# Mutating a minibinder against a Planctomycetaceae protein

The target, a Planctomycetaceae protein (or one domain of it) annotated as "signal peptide prediction": MFQRRRLWLYLWVAPGSCVGLMAAALAVWRGGRLRIVDGVLEVASEDVTRWIGRLTRVGGPLAAITLGHVVVGASLADLQRTRRHERIHVRQYERWGPFFIPAYLIASGWVWLRGGHPYLDNPFEVEAFTESARAGSNGEQHATDSE

The starting minibinder, 77 residues long: MKFPPGAFAKPLYERSRRLAGGDPDELALAEANHALYMQAYEVEDDDPEEHLALMREAREIRRRLRELRKKRAKKKN

The two are predicted to dock like this:
């Protein structure tokens, strides 16, 4: 009997994970390193993150990017530094499936139209920063509760 | 996803500067907002609590900018 929920989740996220696996293959071809951390495939490659940065017209190399259940980082140090933040994006991918990238882009466009920063003010990125800060600071939870 | 901060910060600042039309109050807020975004990017991995504080301040600056633009539009009417 299949693990129906795991199979559904895998299929639901599959478009993003397929793109991530292609990036991982390119990274290995360029001498990059792979590892699995908590069920996520992490790939270190300066070349691949530089190529993605050029294609996305963001003006420089990315430190990390989440593509389904694959995270591509510029180095092992960048992967470690961003691990908590990018895991929140993996959960967003699992929630939204094939609609995550369209929703992210629509949110960025809406933010831009309202005069905000398409990355820093994007609700998906705000969630990632907020959850990353909460996990790293139990004192902040206490302060928030005390109001 | 970790973008470099200059990718969107310059076009956003340039748009705010053009919309200010030489108004010194709006120009000052646009400059403050740009500086806050650059600071927020630089600390986001090292100090998440400071990042969130800077972003809250940036959102408040943007709110004040919108209010000043509404006032200027009303004066023209």
């Amino acid at each position: 009997m299949f693990q129906r929920r795991r199979l559904w989740l895998y299929l639901w996220v599959a478009p993003g994970s397929c793109v991530g696996l292609m990036a991982a293959a390119l990274a290995v071809w360029r001498g990059g390193r792979l590892r699995i951390v908590d069920g996520v495939l992490e790939v270190a490659s300066e070349d691949v993150t530089r190529w993605i940065g050029r294609l996305t017209r963001v003006g420089g190399p990315l430190a990390a990017i989440t593509l389904g259940h694959v995270v591509v980082g510029a180095s092992l140090a960048d992967l470690q530094r961003t691990r908590r933040h990018e895991r929140i994006h993996v959960r967003q991918y699992e929630r939204w499936g094939p609609f995550f990238i369209p929703a992210y882009l629509i949110a960025s466009g809406w933010v831009w139209l309202r005069g905000g920063h398409p990355y820093l003010d994007n609700p998906f990125e705000v969630e990632a920063f907020t959850e990353s800060a909460r996990a790293g600071s139990n004192g902040e939870q206490h302060a928030t509760d005390s109001e | 996803m970790k973008f470099p901060p200059g990718a969107f910060a310059k076009p956003l600042y340039e748009r705010s500067r053009r919309l200010a039309g030489g108004d010194p109050d709006e120009l000052a807020l646009a400059e403050a907002n740009h500086a806050l975004y650059m600071q927020a990017y630089e600390v986001e991995d090292d100090d998440p609590e400071e990042h969130l504080a800077l972003m809250r301040e940036a959102r408040e600056i943007r709110r004040r900018l919108r209010e000043l633009r509404k006032k200027r539009a009303k004066k023209k009417n």

The binder's N-terminal loop lies along target residues Val58 to Ile65 and reaches His85 and Glu86. Its three helices and their linkers cover the target's Trp112 to Asp121 stretch and the helices bearing Arg81 and Phe129. All structures and binding effects here are computed, not measured. Each design is built on, and compared with, the best so far: the incumbent.

## p.Asp46Glu

Asp46, in the binder loop before helix 3, has no steady target contact. Lengthening it is predicted to be neutral. Glu46 finds no partner either, and the starting design stays.

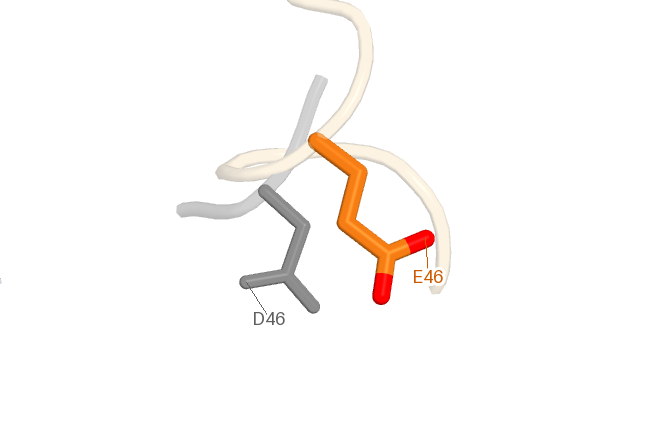
The p.Asp46Glu site, with no target residue near enough to draw; close-ups show old side chains in gray, new ones in orange and target residues in blue. Only one of the repeated predictions is pictured each time, with dashes for its possible hydrogen bonds; the description keeps to bonds found in a majority of the models.

## p.Pro11Lys

Pro11, in binder helix 1, grazes the target's Trp112. With lysine, predicted affinity is about unchanged, so it is not kept. Lys11 rests against Trp112 and binder Pro5 gains contact with target His117, but contacts with the target's Tyr119 and Gly115 are lost, perhaps an even trade.

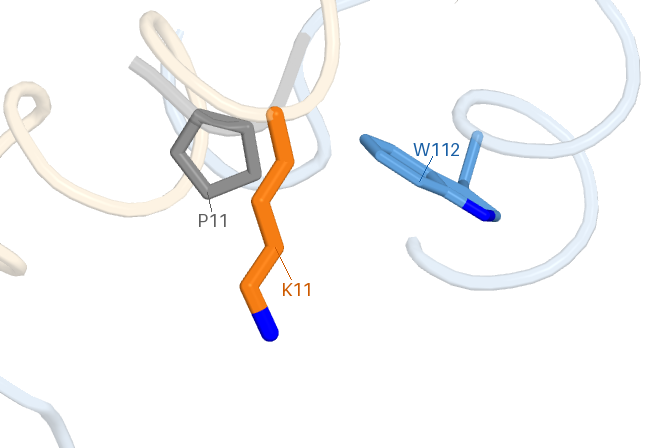
p.Pro11Lys beside target Trp112.

## p.Pro4Ile + p.Met55Arg

Pro4, in the binder's N-terminal loop, sits against target Val58 and Gly60, while Met55 in helix 3 meets target Leu120. The pair underperforms in silico and has no reliable pose. Either loosening the loop or putting a charge beside leucine could be responsible.

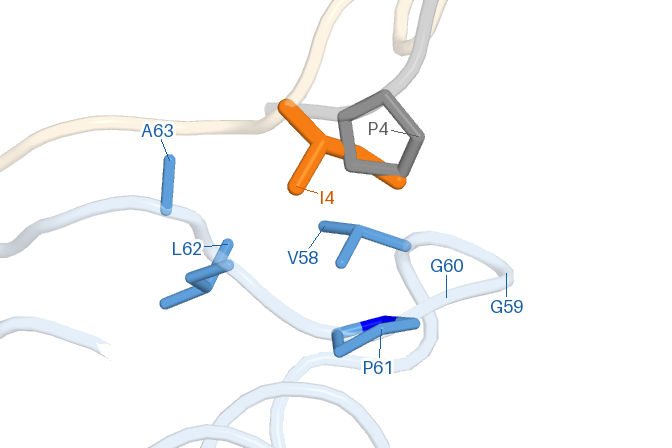
p.Pro4Ile overlaid on the earlier pose, with target Val58 through Ala63.

## p.Ala9Pro

Ala9, at the start of binder helix 1, only brushes target His117. Predicted affinity decreases, and the binder's placement becomes uncertain. So faint a contact explains little; proline may instead constrain the backbone next to binder Phe8.

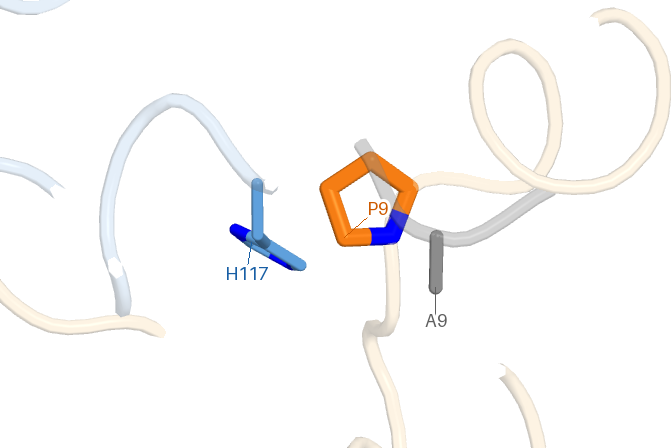
p.Ala9Pro overlaid on the earlier pose, near target His117.

## p.Lys2His + p.Arg62Glu

Binder Lys2 pairs its backbone with target Ala63 and Ala64 and lies against Thr82 and His85. Arg62, in helix 3, covers target Gly115 and Gly116 and forms a salt bridge with Asp121. This design is expected to be a much weaker binder, with no dependable pose. Glu62 would face a like charge in Asp121, though the pair alone cannot assign blame.

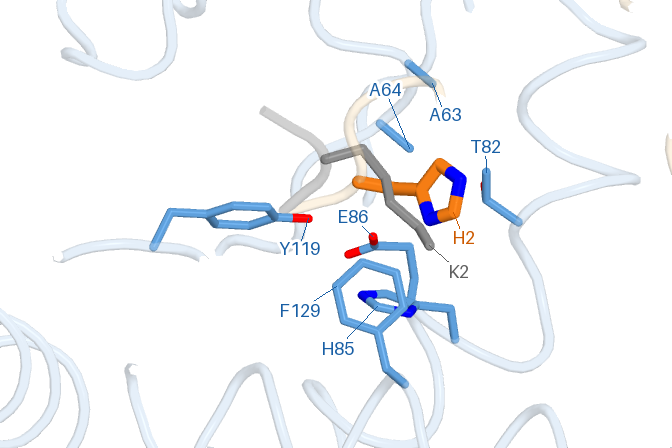
p.Lys2His among target Ala63, Ala64, Thr82, His85 and Glu86.

## p.Arg62Gln

Here binder Arg62, the salt-bridge partner of target Asp121, becomes an uncharged amide. The mutation is predicted to be neutral and is not carried forward. Gln62 still hydrogen-bonds to Asp121, suggesting that a polar donor suffices without a positive charge.

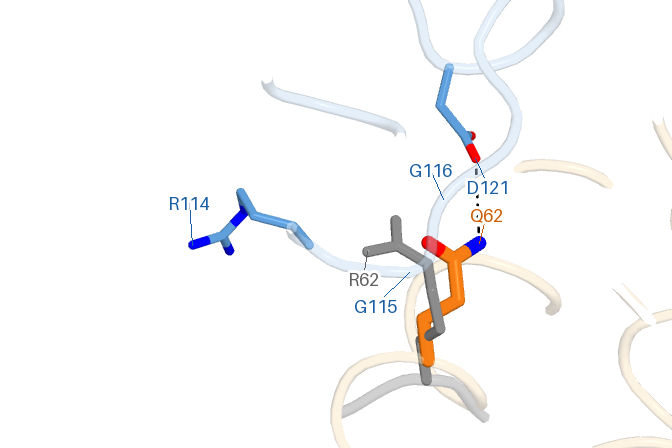
p.Arg62Gln near target Arg114, Gly115, Gly116 and Asp121.

## p.Leu12Asn + p.Glu44Phe

Leu12, in binder helix 1, nestles against target Trp112 and Gly115 to His117. The loop residue Glu44 hydrogen-bonds to target Tyr119 and touches Phe129. The design scores below the incumbent and cannot be placed with confidence. Asparagine offers less nonpolar surface and phenylalanine cannot keep the hydrogen bond; either might matter.

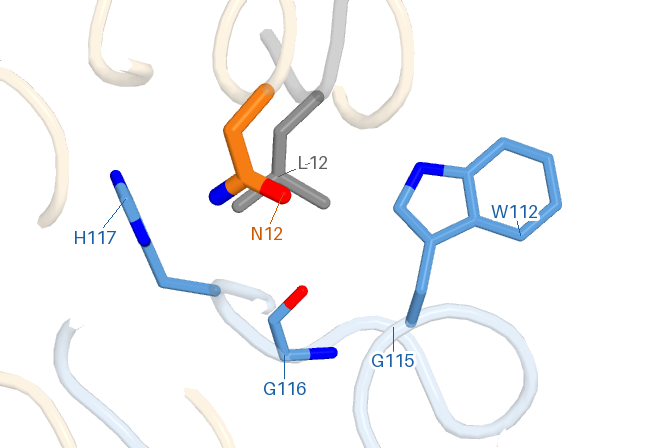
p.Leu12Asn with target Trp112, Gly115, Gly116 and His117.

## p.Phe8Lys + p.Glu49Arg

Phe8, in the binder's N-terminal loop, fits among target Val58, His117, Pro118 and Tyr119; Glu49 in helix 3 skims target Ser137. Together the mutations are predicted to be deleterious, and no clear pose emerges. Replacing a well-surrounded ring with a charge seems the likelier cause, but is not isolated.

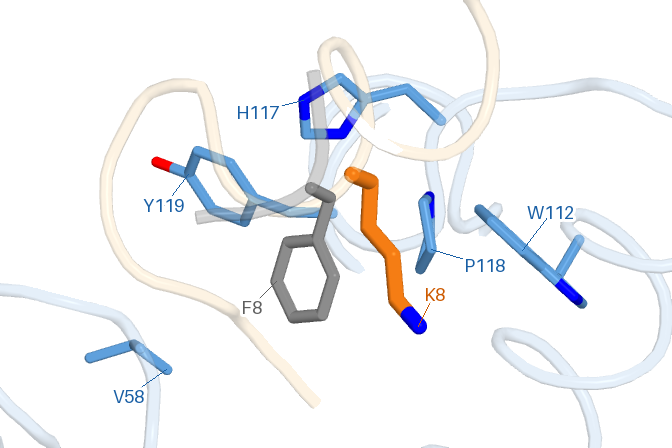
p.Phe8Lys overlaid on the earlier pose, with target Val58, His117, Pro118 and Tyr119.

## p.Lys2His

Binder Lys2, which lies against target Ala63, Thr82 and His85, now changes alone. Predicted affinity increases, and this becomes the incumbent. His2 keeps the backbone pairing and packing and adds a hydrogen bond to target Glu86, probably because its compact ring holds a donor in the right place. This also points to Glu62 as the liability in the earlier pair.

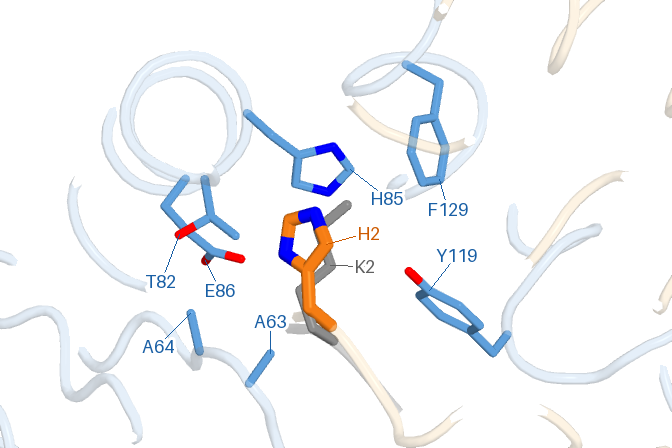
p.Lys2His with target Ala63, Ala64, Thr82, His85 and Glu86.

## p.Asp46Glu

In the His2 incumbent, binder Asp46 just reaches target Arg81. The glutamate version underperforms in silico and is dropped. Glu46 holds no steady contact, though losing such a marginal one hardly explains the result.

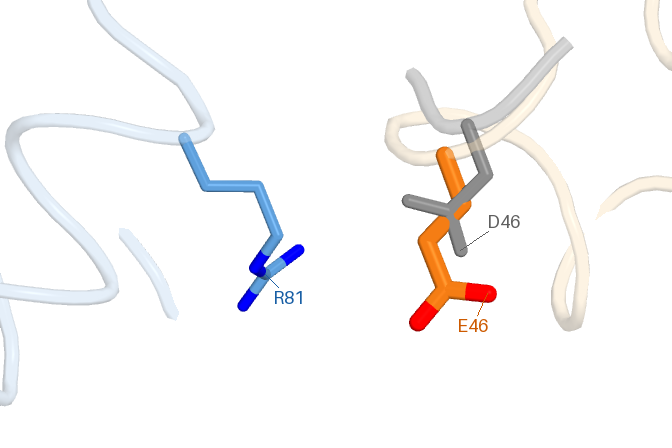
p.Asp46Glu near target Arg81.

## p.Phe8Glu + p.Glu44Lys

Binder Phe8 occupies the patch from target Val58 to Tyr119, and Glu44 hydrogen-bonds to that same tyrosine. Predicted affinity decreases sharply, leaving no trustworthy pose. An acid is a poor match for the largely nonpolar patch, and lysine cannot accept tyrosine's hydrogen bond, so both may contribute.

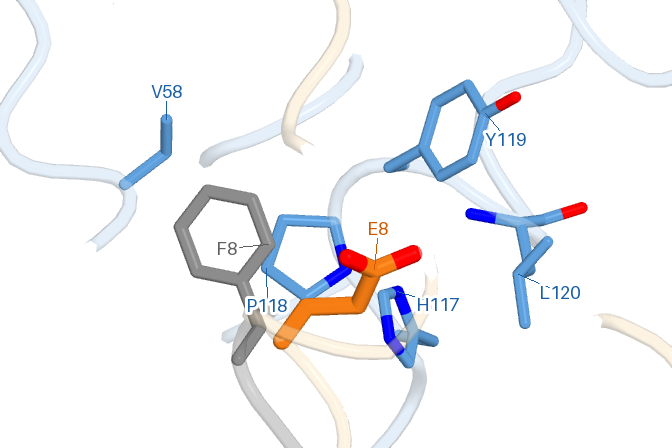
p.Phe8Glu overlaid on the earlier pose, with target Val58 and His117 through Leu120.

## p.Phe3Arg + p.Leu12Phe

The binder's Phe3 lies against target Val58, Leu62 and Tyr119, and its Leu12 against Trp112, Gly116 and His117. The design scores far below the incumbent, and its docking is unresolved. Arginine brings charge into a hydrophobic cluster, while phenylalanine may crowd position 12.

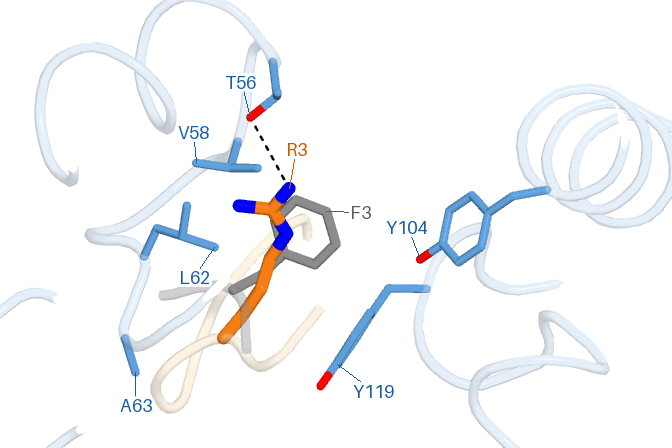
p.Phe3Arg among target Thr56, Val58, Leu62, Tyr104 and Tyr119.

## p.Pro4Lys

Binder Pro4 rests on target Val58, Gly60 and Leu62. Lysine here is predicted to be strongly deleterious. Lys4 gains a backbone hydrogen bond to target Pro61 and a salt bridge with Asp78, but binder Met1 and His2 both lose their hydrogen bonds to target Glu86. Proline probably holds the N-terminus in position, which would also fit the earlier isoleucine design.

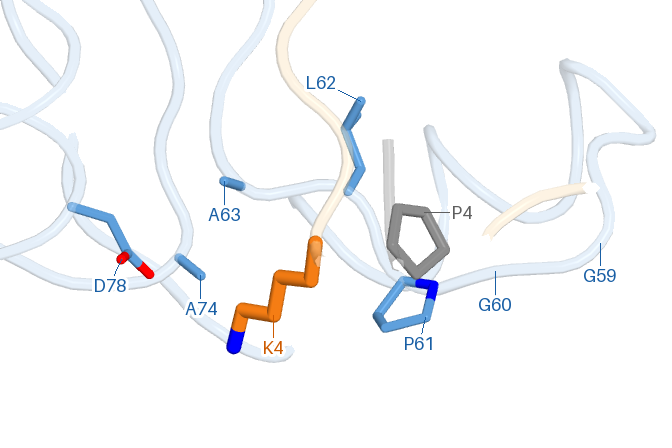
p.Pro4Lys with target Gly59 through Ala63, Ala74 and Asp78.

## p.Asn33Arg + p.Arg66Lys

Neither Asn33 in binder helix 2 nor Arg66 in helix 3 steadily touches the target in the incumbent. The pair outperforms it in silico and is carried forward. Arg33 is long enough to hydrogen-bond to the backbone of target Gly115, while Lys66 sits near the like charge of Arg114, and binder Tyr37 stops packing against target Asp121. The new bond is a plausible cause, but neither mutation is tested alone.

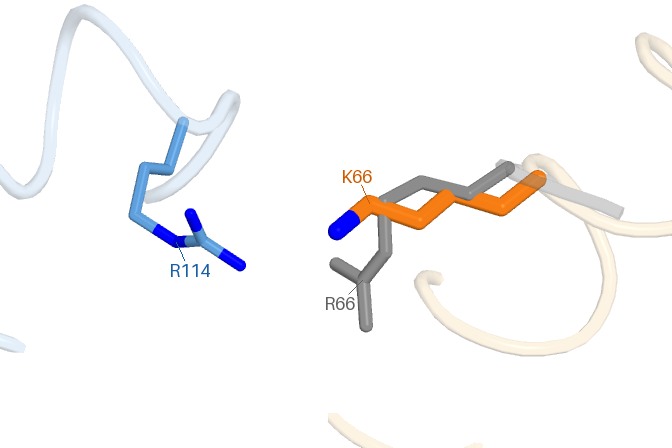
p.Arg66Lys near target Arg114.

## p.His2Lys

Binder His2, hydrogen-bonded to target Glu86, reverts to lysine. The revertant is expected to be a much weaker binder. Lys2 retains the backbone pairing but loses its contact with Glu86, so a suitably placed donor appears to matter more than an opposite charge.

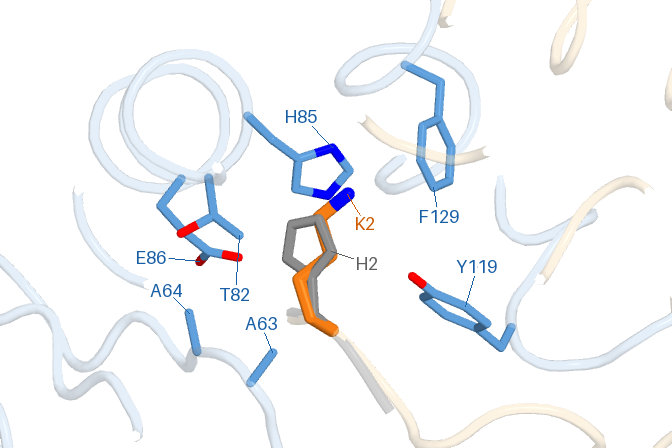
p.His2Lys with target Ala63, Ala64, Thr82, His85 and Glu86.

## p.Ser16Phe + p.Glu50Arg

Ser16 in binder helix 1 and Glu50 in helix 3 have no lasting target contacts. Predicted affinity decreases steeply, and the pose is uncertain. Interface contacts offer no explanation; the binder's own fold may be disturbed.

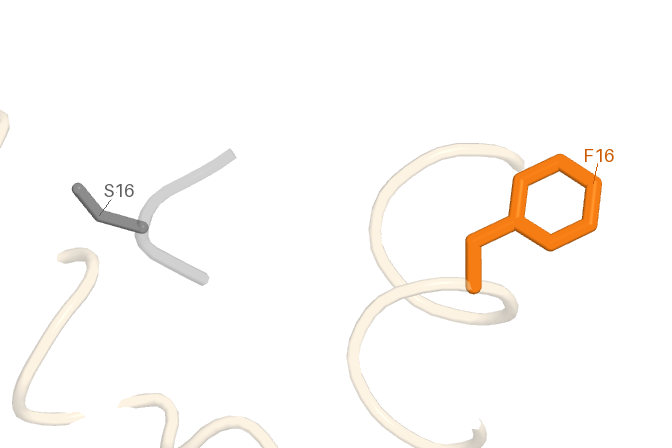
p.Ser16Phe overlaid on the earlier pose, with no target residue near enough to draw.

## p.Tyr37Ile + p.Asp46Glu

Tyr37, in binder helix 2, leans on target His117 and Leu120 and hydrogen-bonds to Asp121; Asp46 grazes target Arg81. The combination is predicted to be beneficial and becomes the incumbent. Ile37 keeps only the His117 contact, Glu46 now forms a salt bridge with Arg81, and binder Phe3 and Ala7 pick up target Thr56 and Val58. Glu46 alone did not help earlier designs, so the smaller Ile37 may let the binder settle differently, though credit cannot be divided.

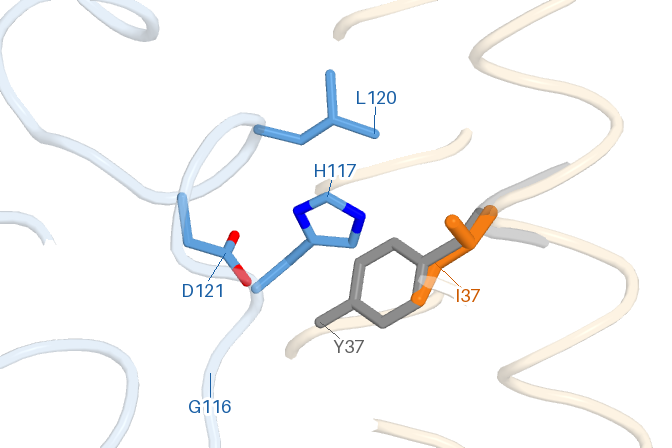
p.Tyr37Ile with target Gly116, His117, Leu120 and Asp121.

## p.Phe8Trp

Binder Phe8, still enclosed by target Val58, His117, Pro118 and Tyr119, becomes a larger aromatic. The design scores far below the incumbent and has no convincing pose. Together with the lysine and glutamate designs, this suggests a pocket selective for both size and nonpolar character.

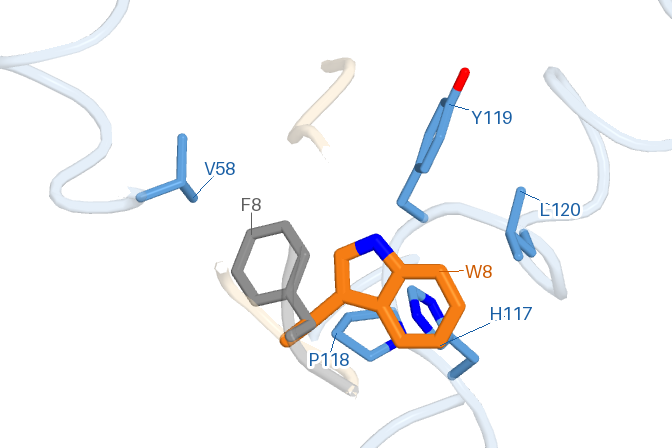
p.Phe8Trp overlaid on the earlier pose, with target Val58 and His117 through Leu120.

## The resulting design

The best design carries p.Lys2His + p.Asn33Arg + p.Tyr37Ile + p.Asp46Glu + p.Arg66Lys. It far outperforms the start in silico, with a confidently modelled interface.

Its sequence: MHFPPGAFAKPLYERSRRLAGGDPDELALAEARHALIMQAYEVEDEDPEEHLALMREAREIRRRLKELRKKRAKKKN

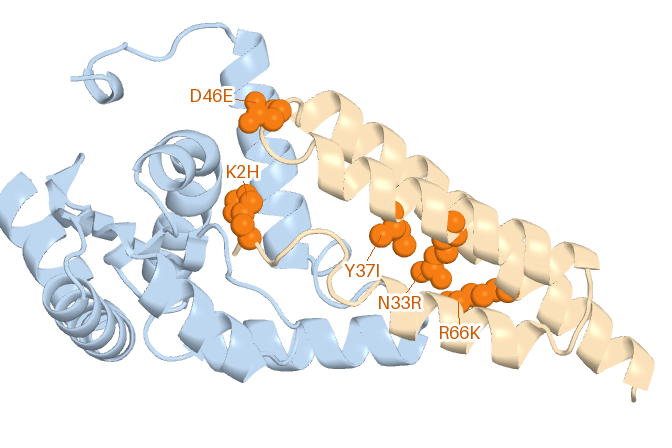
The final complex, with the target in pale blue, the binder in pale orange and side chains that differ from the start as orange spheres.

## What this target wants

The predictions favor a well-positioned binder N-terminus: the Met1 backbone and His2 bonded to target Glu86, with Pro4 holding the loop. They favor phenylalanine at binder position 8 and, on evidence from paired mutations only, keeping Phe3, Leu12, Glu44 and Met55.

Around that core, the favored design has a long donor at binder position 33 for the target's Gly115 backbone, a compact hydrophobe at 37 against His117, and acids at 45 and 46 for Arg81, although Glu46 depends on context. Binder position 62 tolerates arginine or glutamine.

The predictions argue against lysine at binder positions 2 and 4, tryptophan at 8 and proline at 9, and probably against a charge at 8 or an acid at 62. A new salt bridge is unlikely to pay if it costs the bonds to target Glu86.